Client: The site on PqqD, coenzyme PQQ synthesis protein D from Desulfitobacteriaceae, is mostly helical and mixes acidic, basic and greasy side chains. How does an antibody Fv satisfy them all?

The target: MSSKSERIGLDSCVGRPKELPTAEVGGEVVMMSLDKGKYFALDSVGSRIWELMEKPQTVKEIIQCLLEEYEVDEQTCRNNVLEFLNKLDEEGLMELIEDR

The starting Fv: VH: DVQLQESGPSLVKPSQTLSLTCSVTGDSITSNIWSWIRKFPGNRLEYMGYVSYSGSTKYNPSLKSRISITRDTSKNQYYLDLNSVTTEDTATYYCANKRGPYWGQGTLVTVSA VL: DIVLTQSPATLSVTPGNSVSLSCRASQSIDFFLHWYQQKSHESPRLLIKYEDTRVSGIPSRFSGSGSGTDFTLSINSVETEDFGMYFCQQTGGWPPTFGGGTKLEIK

The predicted pose of the binder on its target:
């Protein structure tokens, strides 16, 4: 596991934490962090990224899927995915997976 | 199985409008982003522009005042119109989905008096 | 516009040998670099998308690498069907642009 200062890059493999409580409300994901006593609601794009993370995925693979599905330019997609994943990481809502 | 086929005139006179049709089979025109690309003599490729899922368009700035890309969802076709052509517009024109892998076979358009 | 410079312009190779084709961008394009093959009288064929992702149906002897501004297409054990033109394309900036191509020919 890399240090927090060297966290998420384009080749990072990301996945869902084990046993994270989630629910679907109106087609969008709500996650519950018992450690932080918070609920985290995802918008439709965030819910789609969460869906893609059901199996381990590299950040590049997530970006490629979204570019095929959404009307968004490459740089905006890249920046938004990295920003979203960094937020999930800060809240303990994703895992970096060592994948070779 | 997605297939694209260009059609239109092979010869256009200078100052006229070059008009091409791309017929799409095996997918709905609204399920992809569709592009026009051209290849000049001498192997130089130029991306011309696209029409998106919503029907919005984006054009290469080098062509912005001359180019129009439209679509007809009932015919499952999209179109290229290039105004005020010159001999420098002589090229093989391709339709393709923006992110690949689907390309038409290409159509050579010659601009000549 | 982002300029892509491909080298060499022509690469002569005996079938069975391995080759590397270079594409360099005038500014960083992250991993938004794609490789096409075009044989005489055919449409461009997408080989590698997003730097290193091989398109379904493309032989494993084709691979891509690089990042930022410096990208490589590798062909391991070139076969006679591989001869033709190779183009790189970037989609990291608008408009997308193509390199000038590398001609792969029989030695």
């Amino acid at each position: 596991m890399s240090s927090k200062s060297e966290r998420i890059g384009l080749d990072s493999c990301v996945g869902r934490p084990k046993e994270l409580p989630t629910a679907e409300v109106g087609g969008e994901v709500v996650m519950m962090s018992l450690d932080k006593g918070k609920y985290f609601a995802l918008d439709s794009v965030g819910s789609r990224i969460w869906e893609l993370m059901e199996k381990p995925q590299t950040v590049k693979e997530i970006i490629q899927c979204l570019l095929e599905e959404y009307e968004v330019d490459e740089q905006t997609c890249r920046n938004n995915v990295l920003e979203f994943l960094n937020k999930l990481d800060e809240e303990g809502l994703m895992e970096l997976i060592e994948d070779r | 199985d997605v297939q694209l086929q260009e059609s239109g005139p092979s010869l256009v006179k200078p100052s006229q409008t070059l008009s091409l049709t791309c017929s799409v089979t095996g997918d709905s025109i609204t399920s992809n982003i569709w592009s026009w690309i051209r290849k000049f003599p001498g192997n130089r490729l130029e991306y011309m522009g696209y029409v998106s899922y919503s029907g919005s368009t984006k054009y290469n700035p080098s062509l912005k005042s001359r180019i129009s890309i439209t679509r007809d969802t009932s015919k499952n076709q999209y179109y290229l119109d290039l105004n005020s052509v010159t001999t420098e517009d002589t090229a093989t024109y391709y339709c393709a989905n923006k992110r690949g892998p689907y390309w038409g076979q290409g159509t050579l358009v010659t601009v000549s008096a | 516009d982002i300029v892509l410079t491909q080298s060499p312009a022509t690469l002569s190779v005996t079938p069975g040998n391995s080759v590397s084709l270079s594409c360099r961008a005038s500014q960083s394009i992250d991993f938004f670099l794609h490789w096409y093959q075009q044989k005489s009288h055919e449409s461009p064929r997408l080989l590698i998308k997003y730097e290193d992702t091989r398109v379904s149906g493309i032989p494993s002897r084709f691979s891509g690498s690089g990042s930022g501004t410096d990208f490589t297409l590798s062909i391991n054990s070139v076969e006679t069907e591989d001869f033709g033109m190779y183009f790189c394309q970037q989609t990291g900036g608008w408009p997308p642009t193509f390199g000038g191509g590398t001609k792969l020919e029989i030695k």

Consultant: It must pair opposite charges while covering exposed hydrocarbon. Every structure and binding outcome here is a computational prediction, not a measurement. Numbering is sequential along each chain; binder residues carry VH or VL, and the rest are the target's. Each trial is compared with the parent, the best design so far.

Client: I'm tempted to drop VH Y53->K/VH R99->P/VL F32->G. Would I miss a better binder?

Consultant: No, predicted binding falls sharply, and no reliable pose emerges. In the parent, VH Y53 touches E68 and E71, VH R99 grips L67, V72 and E74, and VL F32 lies against E74 and R78. Any of these could matter.

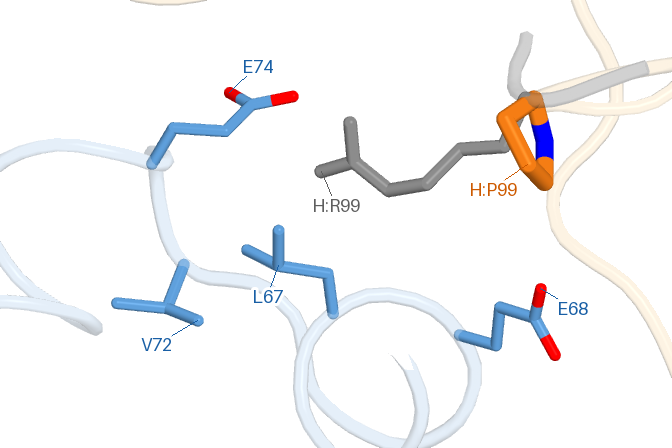
VH R99->P near L67, V72 and E74, with the old side chain gray, the new orange and target residues blue. These views use one predicted model apiece and draw its polar contacts as dashes; the text goes by what most predictions agree on, which may be fewer bonds.

Client: Is VL F31->Y/VL Y50->R tolerated?

Consultant: No, predicted affinity drops steeply, and the docking is uncertain. VL F31 in CDR-L1 covers L10, K60 and I63, while VL Y50 in CDR-L2 covers Q64 and L67. Added polarity may suit these partly greasy patches poorly.

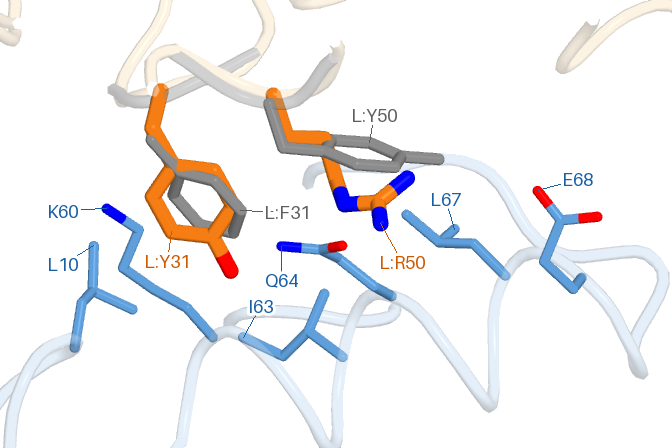
VL F31->Y/VL Y50->R on the parent's pose, near L10, I63, Q64 and L67.

Client: Would VH S54->A/VH K98->E/VL T53->D be an upgrade?

Consultant: No, a large predicted downgrade, without a dependable pose. VH S54 only grazes E71, but VL T53 hydrogen-bonds to Q64 and VH K98 salt-bridges E74. Reversing that charge is my main suspect.

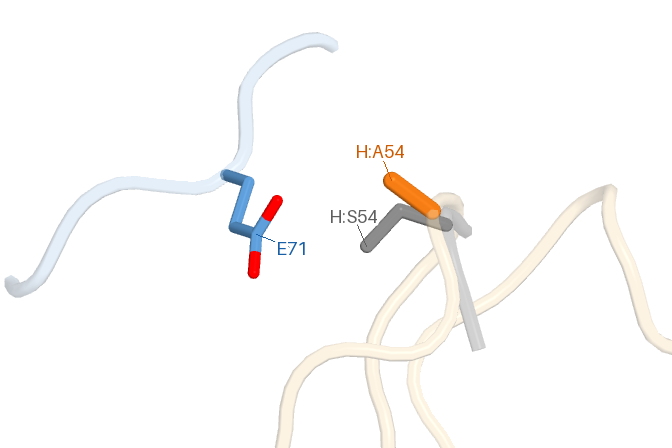
VH S54->A beside E71.

Client: Is binding worse or better with just VH Y53->K/VH R99->P?

Consultant: Neither; it is predicted to be about unchanged. VH K53 keeps the hydrogen bond to the E68 backbone. VH P99 gives up the arginine's contacts, while VL F32 picks up L67. The first trial differs only by VL F32->G, so that ring appears essential in this background.

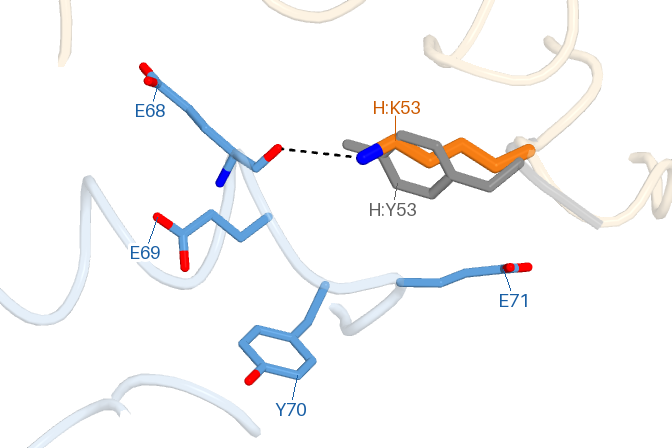
VH Y53->K beside E68 and E71.

Client: Would skipping VH Y53->R/VL G92->L mean missing a better binder?

Consultant: Yes, it is predicted to bind better and becomes the parent. VL L92 in CDR-L3 rests on Q75 and R78, where glycine only brushed Q75. VH R53 merely skims E68, Y70 and E71, and hydrogen bonds from VH S56 to E71 and VL D30 to Q75 go. The added packing plausibly helps, though arginine may also suit the acidic surroundings.

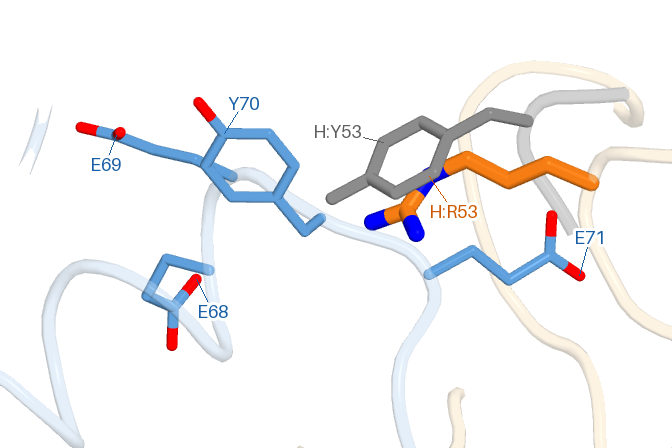
VH Y53->R near E68, Y70 and E71.

Client: Is VH S56->G/VL E51->G tolerated?

Consultant: Yes, with predicted affinity about level, so the parent stays. VH S56 hardly reaches E71 now. VL E51 loses its salt bridge to K60, perhaps cheaply because VL D52 also pairs with that lysine.

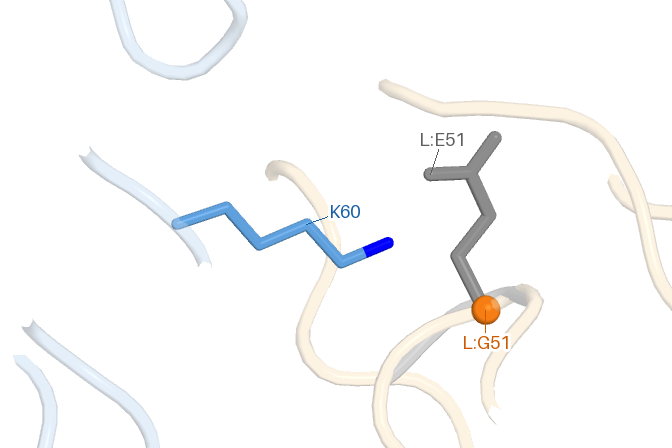
VL E51->G beside K60.

Client: Suppose someone swaps in VL F31->L/VL K49->Q. An upgrade?

Consultant: No, a major downgrade in the model. Leucine still meets L10 and K60 but misses I63, and framework VL K49 loses a faint contact with E68. Shorter reach or lost charge could be responsible.

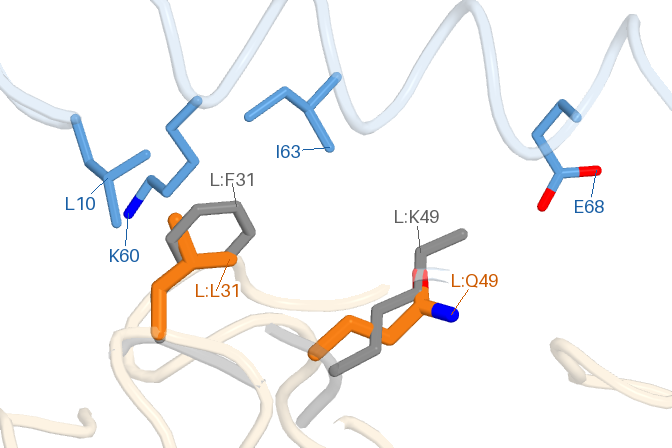
VL F31->L/VL K49->Q near L10, K60, I63 and E68.

Client: Worse or better with VL F31->I/VL Y50->W?

Consultant: Much worse, by prediction. Tryptophan keeps Q64 and L67 and adds E74, but isoleucine also misses I63. That recurring gap suggests the phenylalanine's reach matters, although the bulkier tryptophan could contribute.

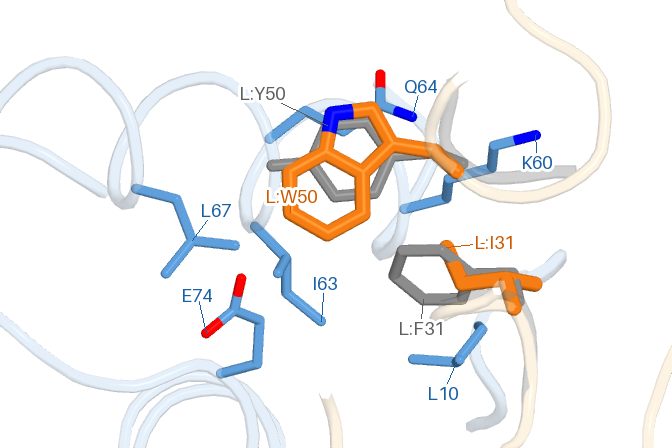
VL F31->I/VL Y50->W near I63, Q64, L67 and E74.

Client: Would I lose a better binder by dropping VL D30->G/VL T53->S?

Consultant: No, computed binding declines heavily. Serine grazes Q64 much as threonine does, whereas glycine forfeits the salt bridge to R78 and most contact with L10. I infer the aspartate is the greater loss.

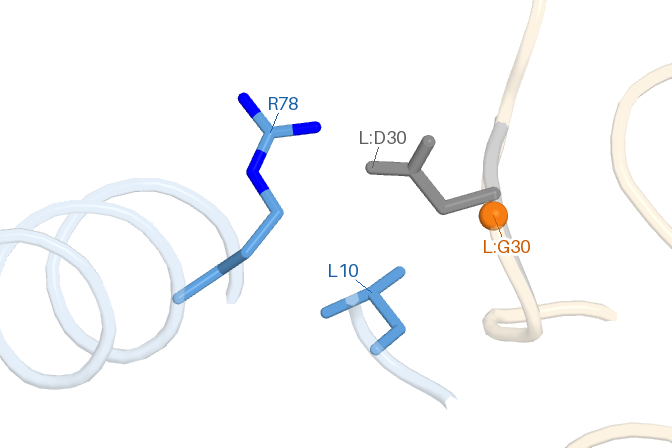
VL D30->G near L10 and R78.

Client: Does affinity survive VL F31->L/VL D52->S/VL T91->D?

Consultant: No, it is predicted to plunge, and no pose is trustworthy. The mutations remove the ring over I63 and an acid paired with K60, and add an acid near E74. Each could hurt.

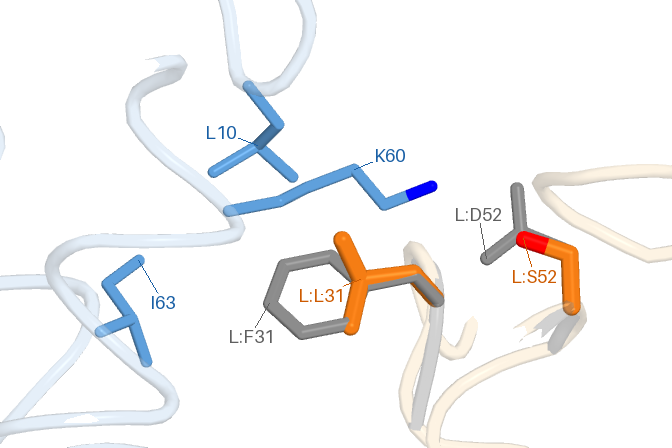
VL F31->L/VL D52->S on the parent's pose, near L10, K60 and I63.

Client: Is VH R99->M/VL F31->N an upgrade?

Consultant: No, a steep predicted downgrade, with no settled pose. Methionine cannot salt-bridge E74, and asparagine is a poor cover for L10 and I63. Since an earlier variant tolerates proline at VH 99, I lean toward the lost ring.

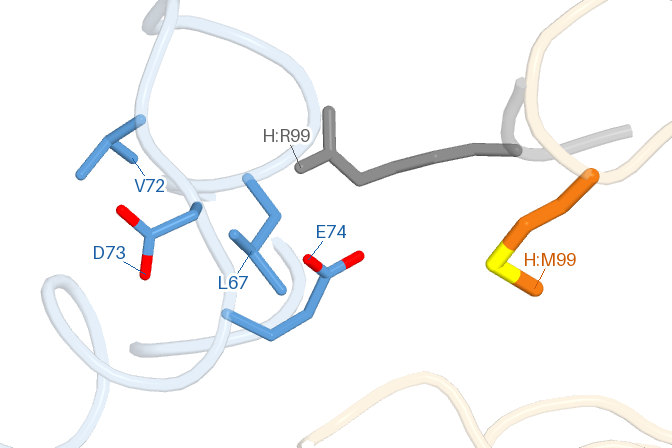
VH R99->M on the parent's pose, near L67, V72 and E74.

Client: Is binding worse or better with VH S56->Y/VL Y50->L/VL T91->D?

Consultant: Far worse in the model, which cannot place it reliably. The mutations add bulk near E71, replace the ring over Q64 and L67, and put an acid by E74. Their effects can't be separated.

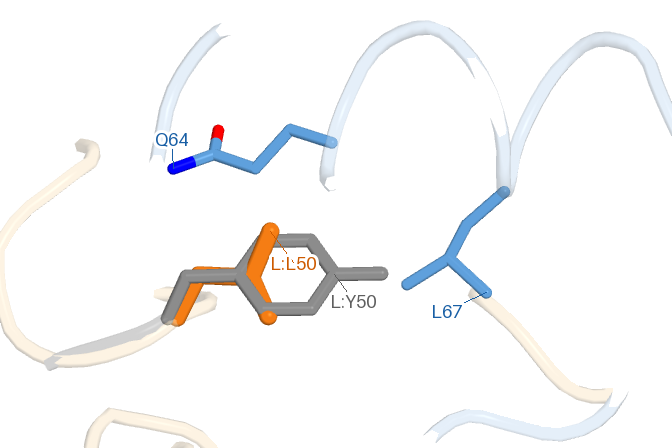
VL Y50->L on the parent's pose, near Q64 and L67.

Client: If I discard VH S52->T/VL F32->V/VL L92->I, do I miss a better binder?

Consultant: No, expected binding falls a long way, with no convincing pose. In the parent, VH S52 bonds to E71, VL L92 covers Q75 and R78, and VL F32 spans I63, E74 and R78. Valine may be too small for that span, echoing glycine.

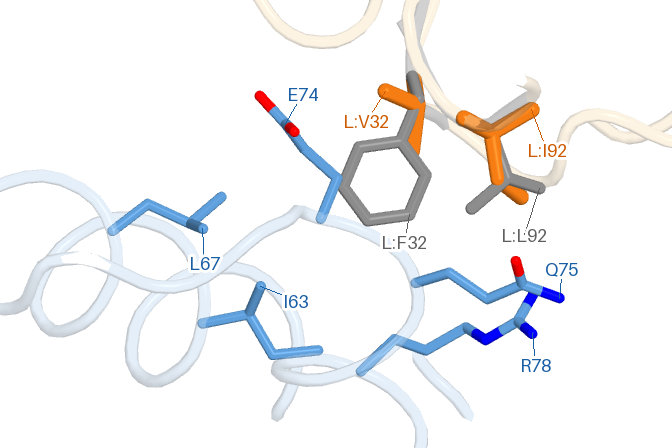
VL F32->V/VL L92->I on the parent's pose, near I63, E74, Q75 and R78.

Client: Is VH S54->I/VL D30->Q/VL F32->Y tolerated?

Consultant: No, predicted affinity falls and the Fv docks differently. VL Y32 now lies against the target's R100, while VL Q30 and VH I54 find no lasting partner. Losing the R78 salt bridge may help dislodge it.

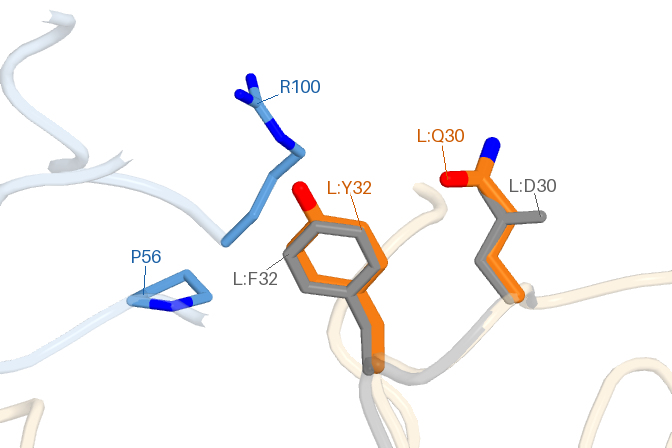
VL D30->Q/VL F32->Y near P56 and R100, with the parent laid onto the new pose.

Client: Would VH S54->G/VL T91->D be an upgrade?

Consultant: No, a predicted downgrade. Glycine skims E71 as serine does, but VL D91 presses against E74, where threonine makes only light contact, and VL F32 loses I63. Repulsion between the acids is the likely cause.

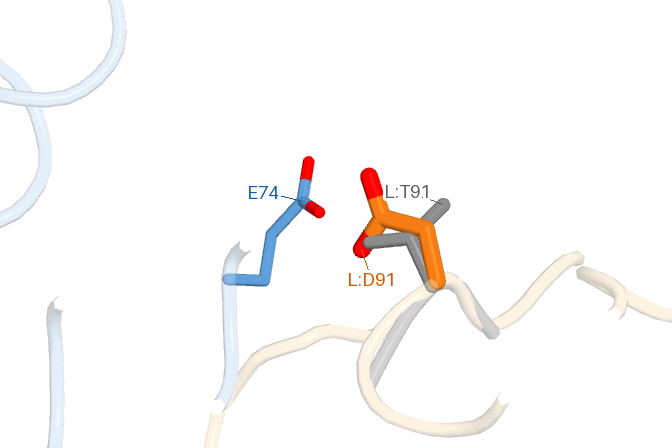
VL T91->D beside E74.

Client: Worse or better with VH S52->N/VL Y50->E/VL L92->I?

Consultant: Better, by prediction, and this becomes the parent. VL E50 gives up L67 but hydrogen-bonds to Q64 and, through backbone, to K60. VL I92 trades R78 for E74 and keeps Q75. VH N52 rests on E71 without serine's hydrogen bond, while VH R53 gains a backbone bond there. VH R99 exchanges its backbone bonds to L67 and V72 for a salt bridge with E68. The rearranged polar network may explain the gain, but no single mutation can claim it.

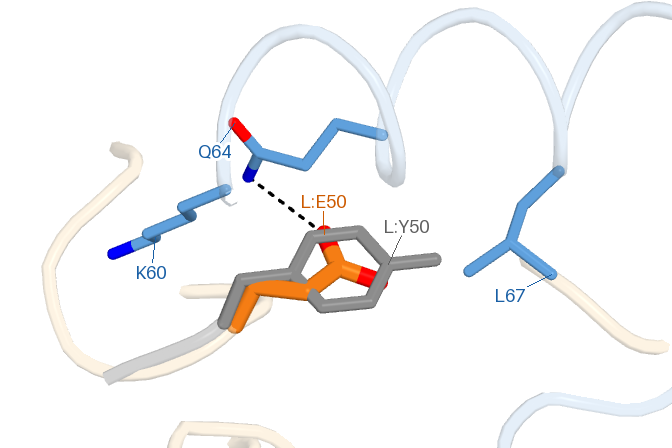
VL Y50->E near K60, Q64 and L67.

Client: Would leaving out VH I33->Y/VH R99->F cost me a better binder?

Consultant: No, modelled binding is far weaker. VH Y33 in CDR-H1 only brushes E71, where isoleucine sits snugly, and VH F99 cannot pair with E68 or E74. New hydrogen bonds to E71 from VH N52 and VH S54 apparently don't compensate.

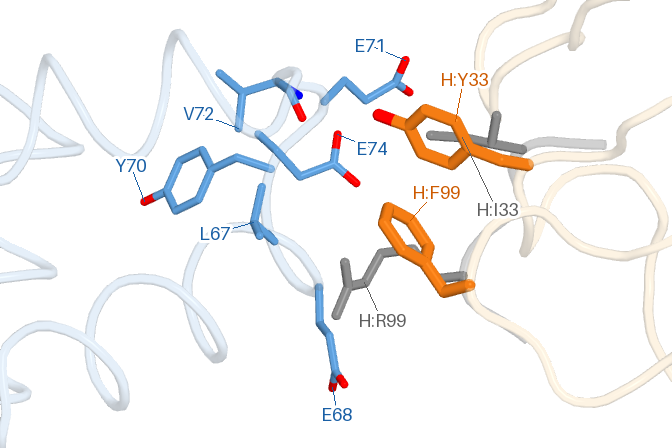
VH I33->Y/VH R99->F near L67, E68, E71 and E74.

Client: Is VL D30->I/VL K49->Y tolerated?

Consultant: No, predicted affinity collapses and the pose is unresolved. In this parent VL D30 pairs with R78 and VL K49 with E68, and neither replacement has the charge to do so.

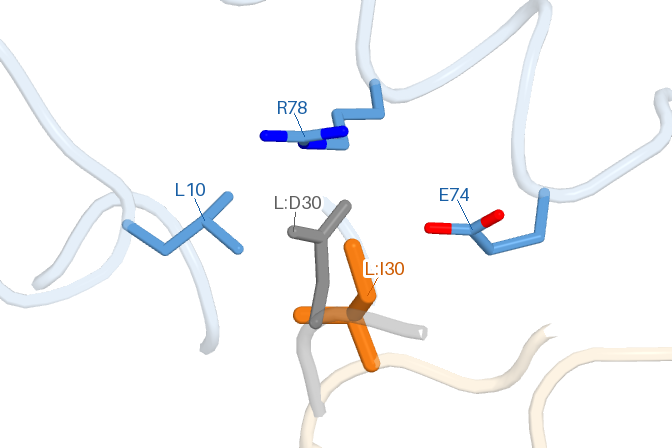
VL D30->I near L10, E74 and R78.

Client: Which design comes out best?

Consultant: The one carrying VH S52->N/VH Y53->R/VL Y50->E/VL G92->I relative to the start. Its predicted binding is far better, with a confidently modelled interface.

Its sequence: VH: DVQLQESGPSLVKPSQTLSLTCSVTGDSITSNIWSWIRKFPGNRLEYMGYVNRSGSTKYNPSLKSRISITRDTSKNQYYLDLNSVTTEDTATYYCANKRGPYWGQGTLVTVSA VL: DIVLTQSPATLSVTPGNSVSLSCRASQSIDFFLHWYQQKSHESPRLLIKEEDTRVSGIPSRFSGSGSGTDFTLSINSVETEDFGMYFCQQTIGWPPTFGGGTKLEIK

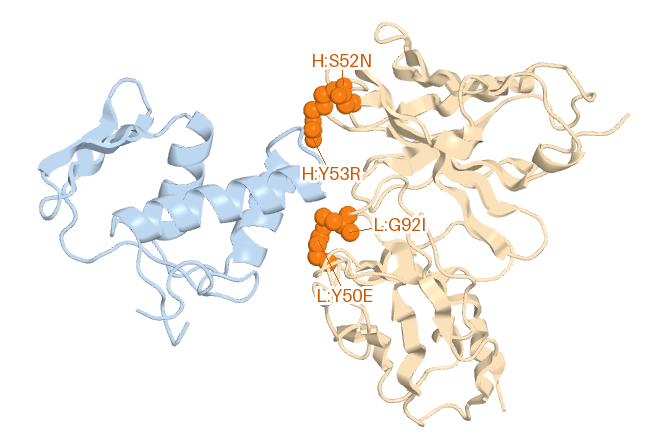
The final complex, target pale blue and binder pale orange, with side chains that differ from the start as orange spheres.

Client: So what does this target want?

Consultant: The predictions favor phenylalanines at VL 31 and 32, covering L10, I63 and the stems of nearby charged side chains, and an aliphatic residue at VL 92 against Q75. Around them go matched charges: VL D30 for R78, CDR-L2 acids for K60, and VH K98, VH R99 and VL K49 for E74 and E68. VL E50 and VL T53 bond to Q64, while VH I33, N52 and R53 meet E71.

They disfavor shrinking either phenylalanine, neutralizing VL D30, or placing an acid at VL 91 or VH 98 beside E74. VH S56 and VL E51 look more forgiving. Since the mutations come in groups, most of these single-position preferences remain inferences.